The target was an HNH nuclease domain-containing protein from Anaeromicropila herbilytica, possibly a single domain of it, and its binding site was a largely helical surface.

Target sequence: MDTITLRNDLSVYRKILFNEFEEHTCFYCGKELDHGDIHVDHFIPWSFIKDDNLWNLVLSCPKCNLKKSDRLTPDLFVDNLIERNHMIIEKSAELISPSYQEKKLRLIYYWAKCNGYHDIWTPERKVHTLEKVQ

Starting 69-residue minibinder: MEELKEELEFLNQVFWAFIDAPGDDEIITVTSPYFTHTFSTDEDNDGDFDALVEANERVQRLIDELERQ

The predicted pose of the binder on its target:
């Protein structure tokens, strides 16, 4: 593992995340992402975690990335991230650190809340996840 | 006050040691003036995390009380 290059190389992560999924939507609001308007965001803020692991990185629109800043989201998005990570692991297990565990992500999120990250930002727009199939 | 803030930094280090542990039956004993606990890094260690959270909250409350004075 080359630790000296990973912290500032978010463009590599953007490319990886973009290529893992056929549909490209903002992780928070569900808006389709345009060319040139794709940001990489630390789900658990970098100011707390100080780490660039793919399991903590999501694609977001510029608006959500700016508004979220270094805040946490509601708990629902932890579940969404866990599901996103499971999808990556199923397709490309080598991309996610073998030390990653769903339980550990939940613990890290809670620990951040306990340590000053209690300002919760709720995205303004929801994904169309409630679209009825029937 | 300074000792309590140092304790928060210590508890944070304990948390990351707990998270970063390899997960194979490792025992970690942590001792400070405000907290003594033995952690298992096994998957059935939910109680160990609760103890850490309670210690962290206790130290934060003490800091908050001192800052009001």
């Amino acid at each position: 593992m080359d630790t000296i290059t990973l912290r500032n190389d978010l463009s590599v992560y953007r490319k990886i995340l973009f290529n893992e999924f056929e549909e490209h939507t903002c992780f928070y609001c569900g808006k389709e992402l345009d060319h040139g308007d794709i940001h990489v965001d630390h789900f658990i803020p970098w100011s707390f975690i100080k780490d660039d692991n793919l399991w903590n990185l999501v694609l977001s629109c510029p608006k959500c990335n700016l508004k979220k800043s270094d805040r946490l989201t509601p708990d629902l998005f932890v579940d969404n991230l866990i599901e996103r990570n499971h999808m990556i692991i199923e397709k490309s297990a080598e991309l996610i650190s073998p030390s990653y565990q769903e339980k550990k992500l939940r613990l890290i999120y809670y620990w951040a809340k306990c340590n000053g990250y209690h300002d919760i930002w709720t995205p303004e727009r929801k994904v169309h996840t409630l679209e009825k199939v029937q | 006050m300074e000792e309590l803030k140092e304790e928060l930094e210590f508890l944070n280090q304990v948390f990351w040691a707990f998270i970063d542990a390899p997960g194979d039956d490792e025992i970690i004993t942590v001792t400070s003036p405000y907290f003594t606990h033995t952690f298992s890094t096994d998957e059935d260690n939910d109680g160990d995390f609760d103890a850490l959270v309670e210690a962290n909250e206790r130290v934060q409350r003490l800091i908050d009380e001192l800052e009001r004075q």

The site centred on target Leu107, Ile108, Tyr110 and Trp111, flanked by Lys103 and Lys104 at one end and Cys114 and Asn115 at the other. All structures and binding changes were computed, not measured. Each variant was built on and compared with the baseline, the best design up to that point.

## Variant 1: p.Ile19Phe/p.Asp46Ala

Binder Ile19 lay against target Lys104, Leu107 and Ile108, while binder Asp46 formed a salt bridge with Lys103. The variant was predicted to bind far more weakly than the baseline. No reliable complex emerged, so crowding by phenylalanine could not be distinguished from loss of the charge pair.

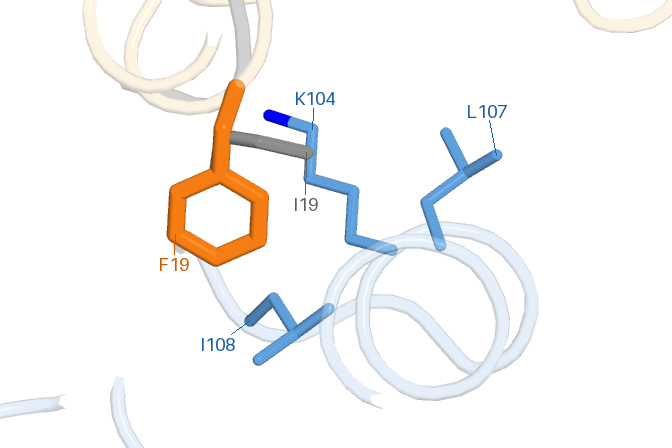
The p.Ile19Phe substitution (old side chain gray, new orange) beside target Lys104, Leu107 and Ile108 (blue). In every panel, a dashed line is a polar contact in that particular model; the discussion ignores those that don't recur across predictions.

## Variant 2: p.Trp16Ser/p.Asn56Tyr

Binder Trp16 covered target Phe48, Ile49 and Ile108, and binder Asn56 touched Trp111 and hydrogen-bonded to Asn115. Modelling suggested a large loss of affinity and left the binder's placement uncertain. Serine probably sacrificed hydrophobic burial, although tyrosine may also have fitted poorly.

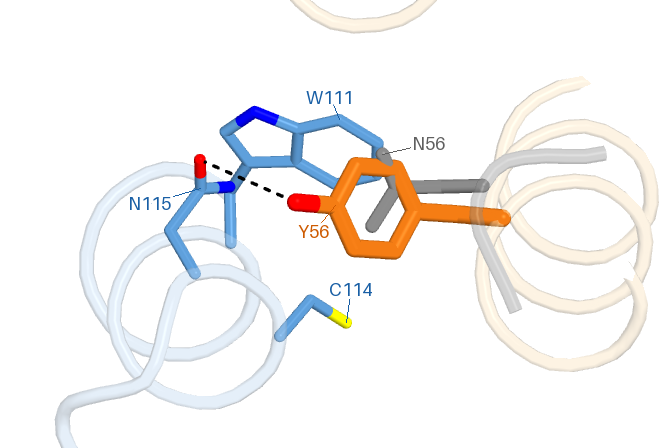
The p.Asn56Tyr substitution beside target Trp111, Cys114 and Asn115.

## Variant 3: p.Asp46Trp/p.Asn56Gln

In the binder's second helix, Asp46 paired with target Lys103, and Asn56 met target Trp111 and Asn115. With these substitutions, the binder was expected to bind more avidly, and it became the baseline.

Trp46 rested against target Lys103 and Leu107. Gln56 contacted target Trp111 and Cys114, taking over binder Gln60's hydrogen bond to the Cys114 backbone. Burying an indole ring may have outweighed the salt bridge, or glutamine's longer reach may have helped.

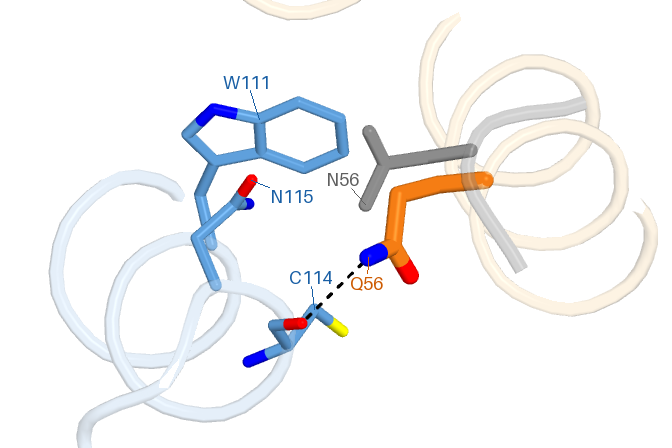
The p.Asn56Gln substitution beside target Trp111, Cys114 and Asn115.

## Variant 4: p.Phe15Tyr/p.Val53Asp

Binder Phe15, in the first helix, sat among target Leu107, Ile108 and Trp111, while binder Val53 touched Tyr110, Trp111 and Cys114. The pair was expected to weaken the complex greatly, and no dependable arrangement was found. Both substitutions introduced polar groups that were presumably costly to bury.

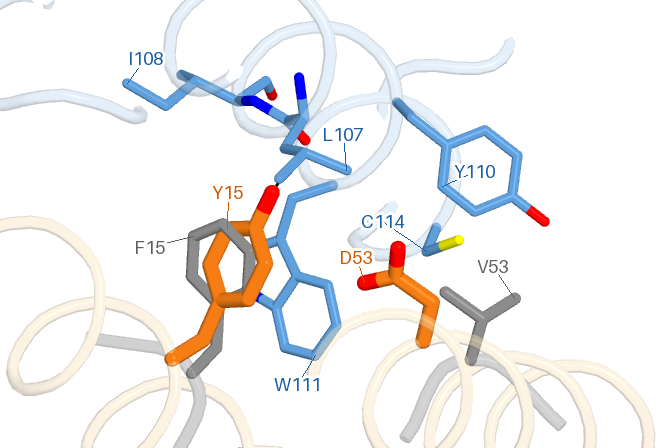
The p.Phe15Tyr/p.Val53Asp pair with target Leu107, Ile108, Tyr110, Trp111 and Cys114.

## Variant 5: p.Leu52Gln/p.Glu57Leu

Binder Leu52 leaned on target Trp111, whereas binder Glu57 only grazed Tyr110 and Cys114. The prediction flagged a large affinity loss. Leu57 reached target Cys114, and new hydrogen bonds formed to Lys104, but Gln52 scarcely met Trp111 and binder Gln56 released Cys114. The peripheral gains apparently could not replace these contacts.

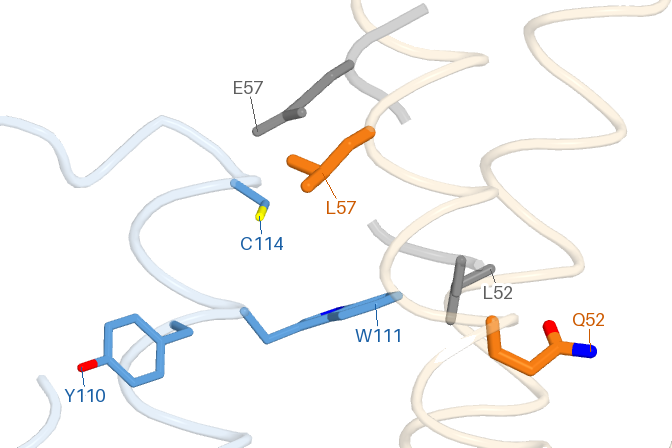
The p.Leu52Gln/p.Glu57Leu pair with target Tyr110, Trp111 and Cys114.

## Variant 6: p.Leu11Met/p.Phe49Leu

Binder Leu11 brushed target Trp111, and binder Phe49 contacted Leu107. Much weaker binding than the baseline was predicted. Both replacements kept their predecessors' contacts, which therefore did not explain the result.

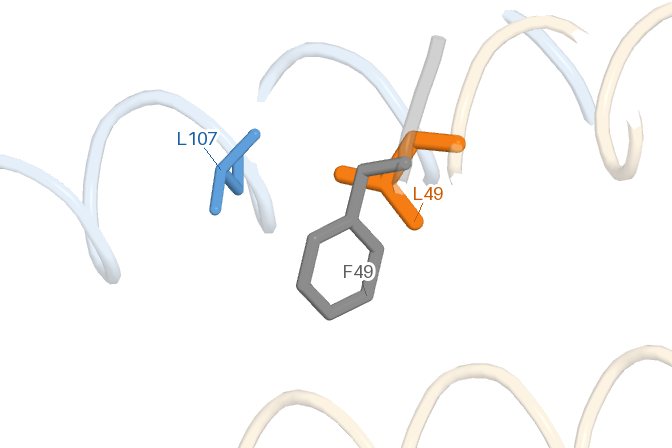
The p.Phe49Leu substitution beside target Leu107.

## Variant 7: p.Phe15His/p.Leu52Ala

Binder Phe15 and Leu52 approached target Trp111 from separate helices, with Phe15 also covering target Leu107 and Ile108. Modelling suggested that the binder lost much of its affinity and offered no trustworthy binding mode. A polar imidazole and a short alanine probably covered this hydrophobic patch poorly.

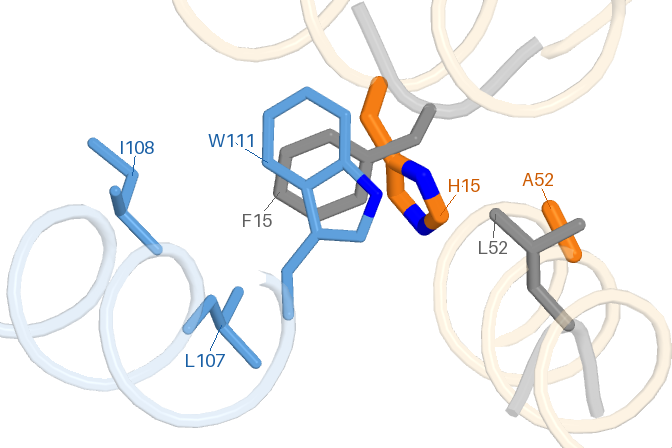
The p.Phe15His/p.Leu52Ala pair with target Leu107, Ile108 and Trp111.

## Variant 8: p.Trp16Leu/p.Val53Met

Binder Trp16 spanned target Phe48 and Ile108, and binder Val53 met Tyr110, Trp111 and Cys114. The altered binder was predicted to bind far less avidly. Leu16 kept only target Phe48, Met53 exchanged target Cys114 for Leu107, and binder Asp20 approached target Asp51. Reduced packing and charge repulsion were both plausible causes.

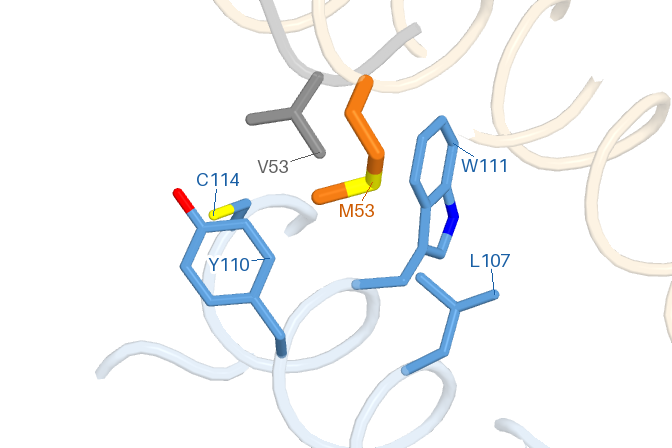
The p.Val53Met substitution beside target Leu107, Tyr110, Trp111 and Cys114.

## Variant 9: p.Pro22Leu/p.Glu43Ser

In the binder's loops, Pro22 had no persistent target contact and Glu43 hardly reached target Lys103. The pair was expected to strengthen the complex and was carried forward.

Leu22 lay along target Lys103 and Lys104, Ser43 made a backbone hydrogen bond to Lys103, and binder Trp46 added target Tyr110. Lysine has a long hydrocarbon stem, so leucine may have extended the nonpolar interface, although its contribution was not isolated.

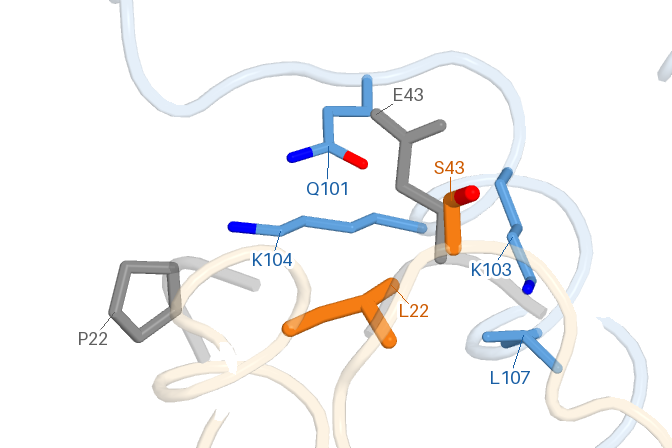
The p.Pro22Leu/p.Glu43Ser pair, with the old binder superimposed on the new pose, beside target Gln101, Lys103, Lys104 and Leu107.

## Variant 10: p.Asn45Ala/p.Val53Tyr

Binder Asn45 hydrogen-bonded to target Lys103, and binder Val53 touched Trp111 and Cys114. The prediction flagged an affinity gain, making this the baseline.

Ala45 only skimmed the target, and binder Ser43 and Trp46 released Lys103. Tyr53 rested on target Cys114, binder Phe18 gained Leu107, and binder Gln56 moved its hydrogen bond to Asn115. A modest resettling of the helices may have compensated for the lost lysine contacts.

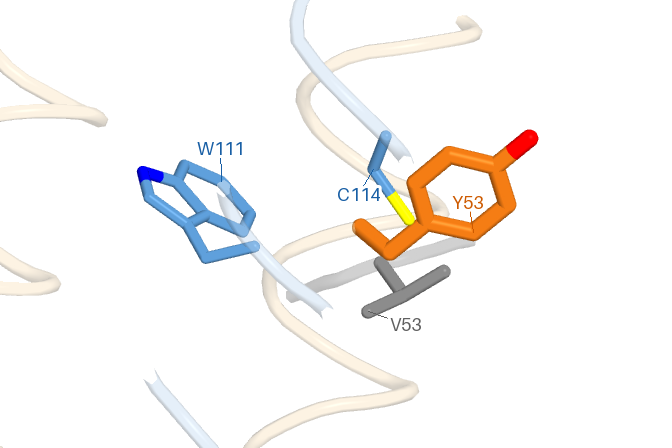
The p.Val53Tyr substitution beside target Trp111 and Cys114.

## Variant 11: p.Phe18Tyr/p.Gln60Arg

Binder Phe18 touched target Leu107, while binder Gln60 had no lasting partner. Predicted binding was on par with the baseline, which was kept. Tyr18 disengaged, and Arg60 hydrogen-bonded to target Asn115 and the Cys114 backbone. Either the effects cancelled or neither mattered much.

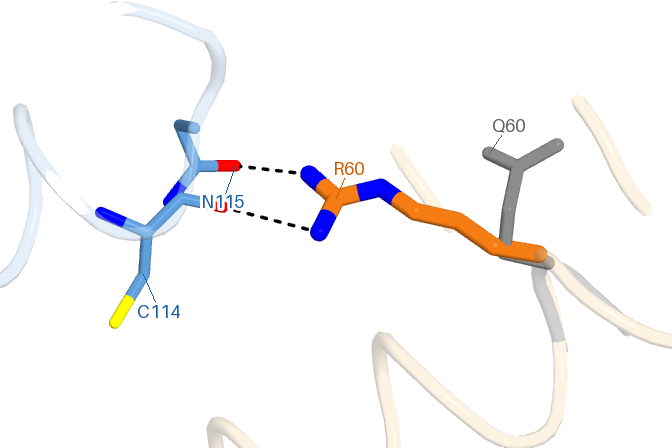
The p.Gln60Arg substitution beside target Cys114 and Asn115.

## Variant 12: p.Phe15Val/p.Phe49Asn

Binder Phe15 and Phe49 together covered target Leu107, Ile108, Tyr110 and Trp111. Modelling suggested a severe loss of affinity and could not place the binder reliably. Replacing both rings with smaller groups, one of them polar, likely hollowed out the interface core.

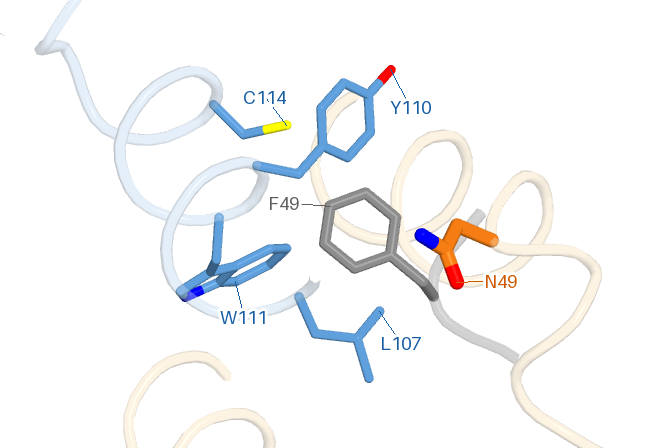
The p.Phe49Asn substitution beside target Leu107, Tyr110, Trp111 and Cys114.

## Variant 13: p.Asp20Pro/p.Phe49Val

Binder Asp20 grazed target Lys104, and binder Phe49 contacted Leu107, Tyr110 and Trp111. The binder was expected to bind much as before, and the baseline stood. Val49 kept all three partners, suggesting that a ring was dispensable here. Pro20 still grazed the lysine and was perhaps tolerated because it lay near the helix's end.

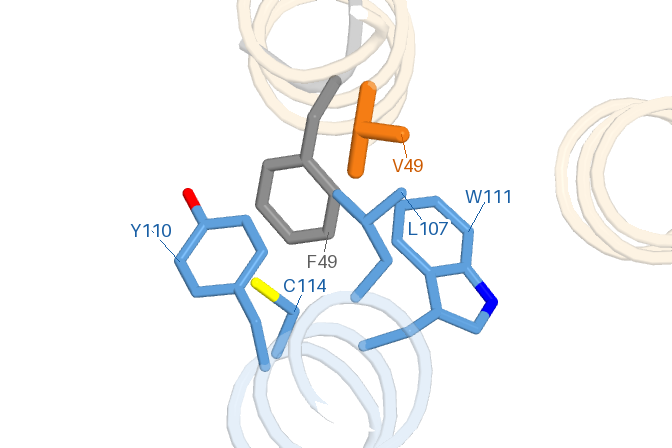
The p.Phe49Val substitution beside target Leu107, Tyr110, Trp111 and Cys114.

## Variant 14: p.Phe15Tyr/p.Asp20Glu

Binder Phe15 nestled among target Leu107, Ile108 and Trp111, with binder Asp20 just reaching Lys104. The pair was expected to weaken the complex markedly. Tyr15 hydrogen-bonded to the target Leu107 backbone but lost Ile108, while Glu20 remained marginal. The hydroxyl may have displaced the ring, costing more than its bond returned.

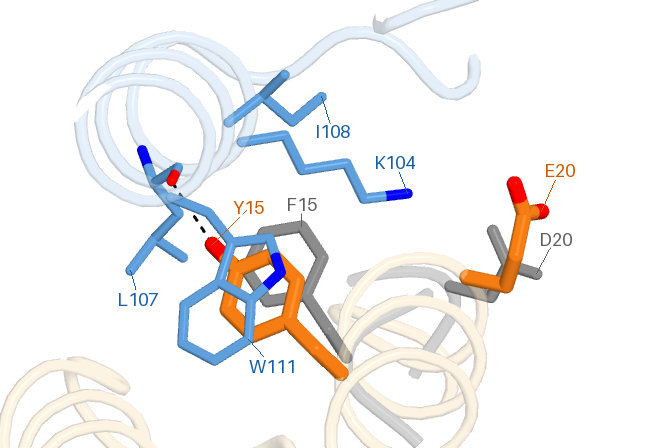
The p.Phe15Tyr/p.Asp20Glu pair with target Lys104, Leu107, Ile108 and Trp111.

## Variant 15: p.Phe15Val/p.Phe49Met

These binder phenylalanines shared target Leu107 and Trp111, and respectively touched Ile108 and Tyr110. The prediction flagged a steep affinity loss. Met49 preserved its contacts, but Val15 reached only target Trp111, which binder Leu52 no longer packed against. Shortening residue 15 was thus the likelier cause.

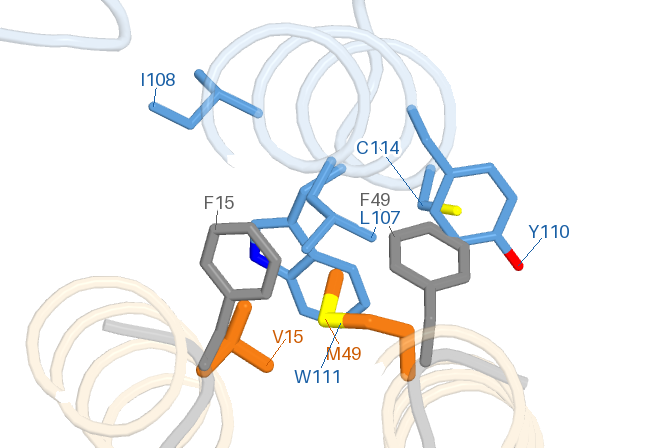
The p.Phe15Val/p.Phe49Met pair with target Leu107, Ile108, Tyr110, Trp111 and Cys114.

## Variant 16: p.Asn12Thr/p.Trp46Gln

Binder Asn12 hydrogen-bonded to target Trp111, and binder Trp46 covered Arg106, Leu107 and Tyr110. The variant was predicted to bind far more weakly than the baseline. Thr12 lost the hydrogen bond and Gln46 found no stable partner, so either could have been responsible.

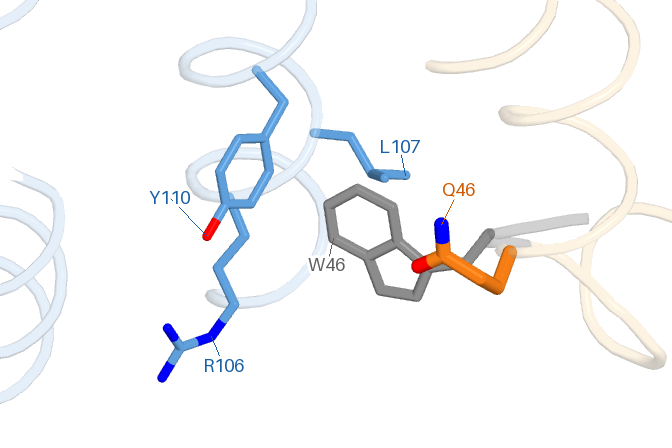
The p.Trp46Gln substitution beside target Arg106, Leu107 and Tyr110.

## The resulting design and the target's preferences

The best design was variant 10, carrying p.Pro22Leu/p.Glu43Ser/p.Asn45Ala/p.Asp46Trp/p.Val53Tyr/p.Asn56Gln. Its interface was confidently modelled, and its predicted binding far exceeded that of the starting design.

Final sequence: MEELKEELEFLNQVFWAFIDALGDDEIITVTSPYFTHTFSTDSDAWGDFDALYEAQERVQRLIDELERQ

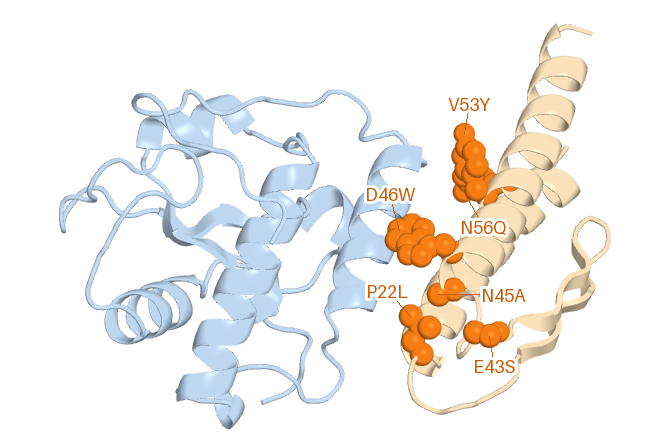
The final complex, with the target pale blue, the binder pale orange and the substituted side chains as orange spheres.

Because substitutions came in pairs, preferences at single positions remained inferences. The predictions favoured broad hydrophobic coverage of target Leu107, Ile108, Tyr110 and Trp111. On the binder's first helix, this meant Phe15, Trp16 and Ile19, with Asn12 hydrogen-bonding to Trp111. On the second, it meant a large aromatic at 46, leucine at 52 and a nonpolar residue at 49, where valine was tolerated although variants containing leucine or methionine fared poorly.

At the edges, the predictions favoured binder Leu22 against the target lysines, Tyr53 against target Cys114 and Gln56 bonding to target Asn115. They disfavoured shrinking the core side chains at binder positions 15, 16 and 52 or making them polar, even where a new hydrogen bond formed.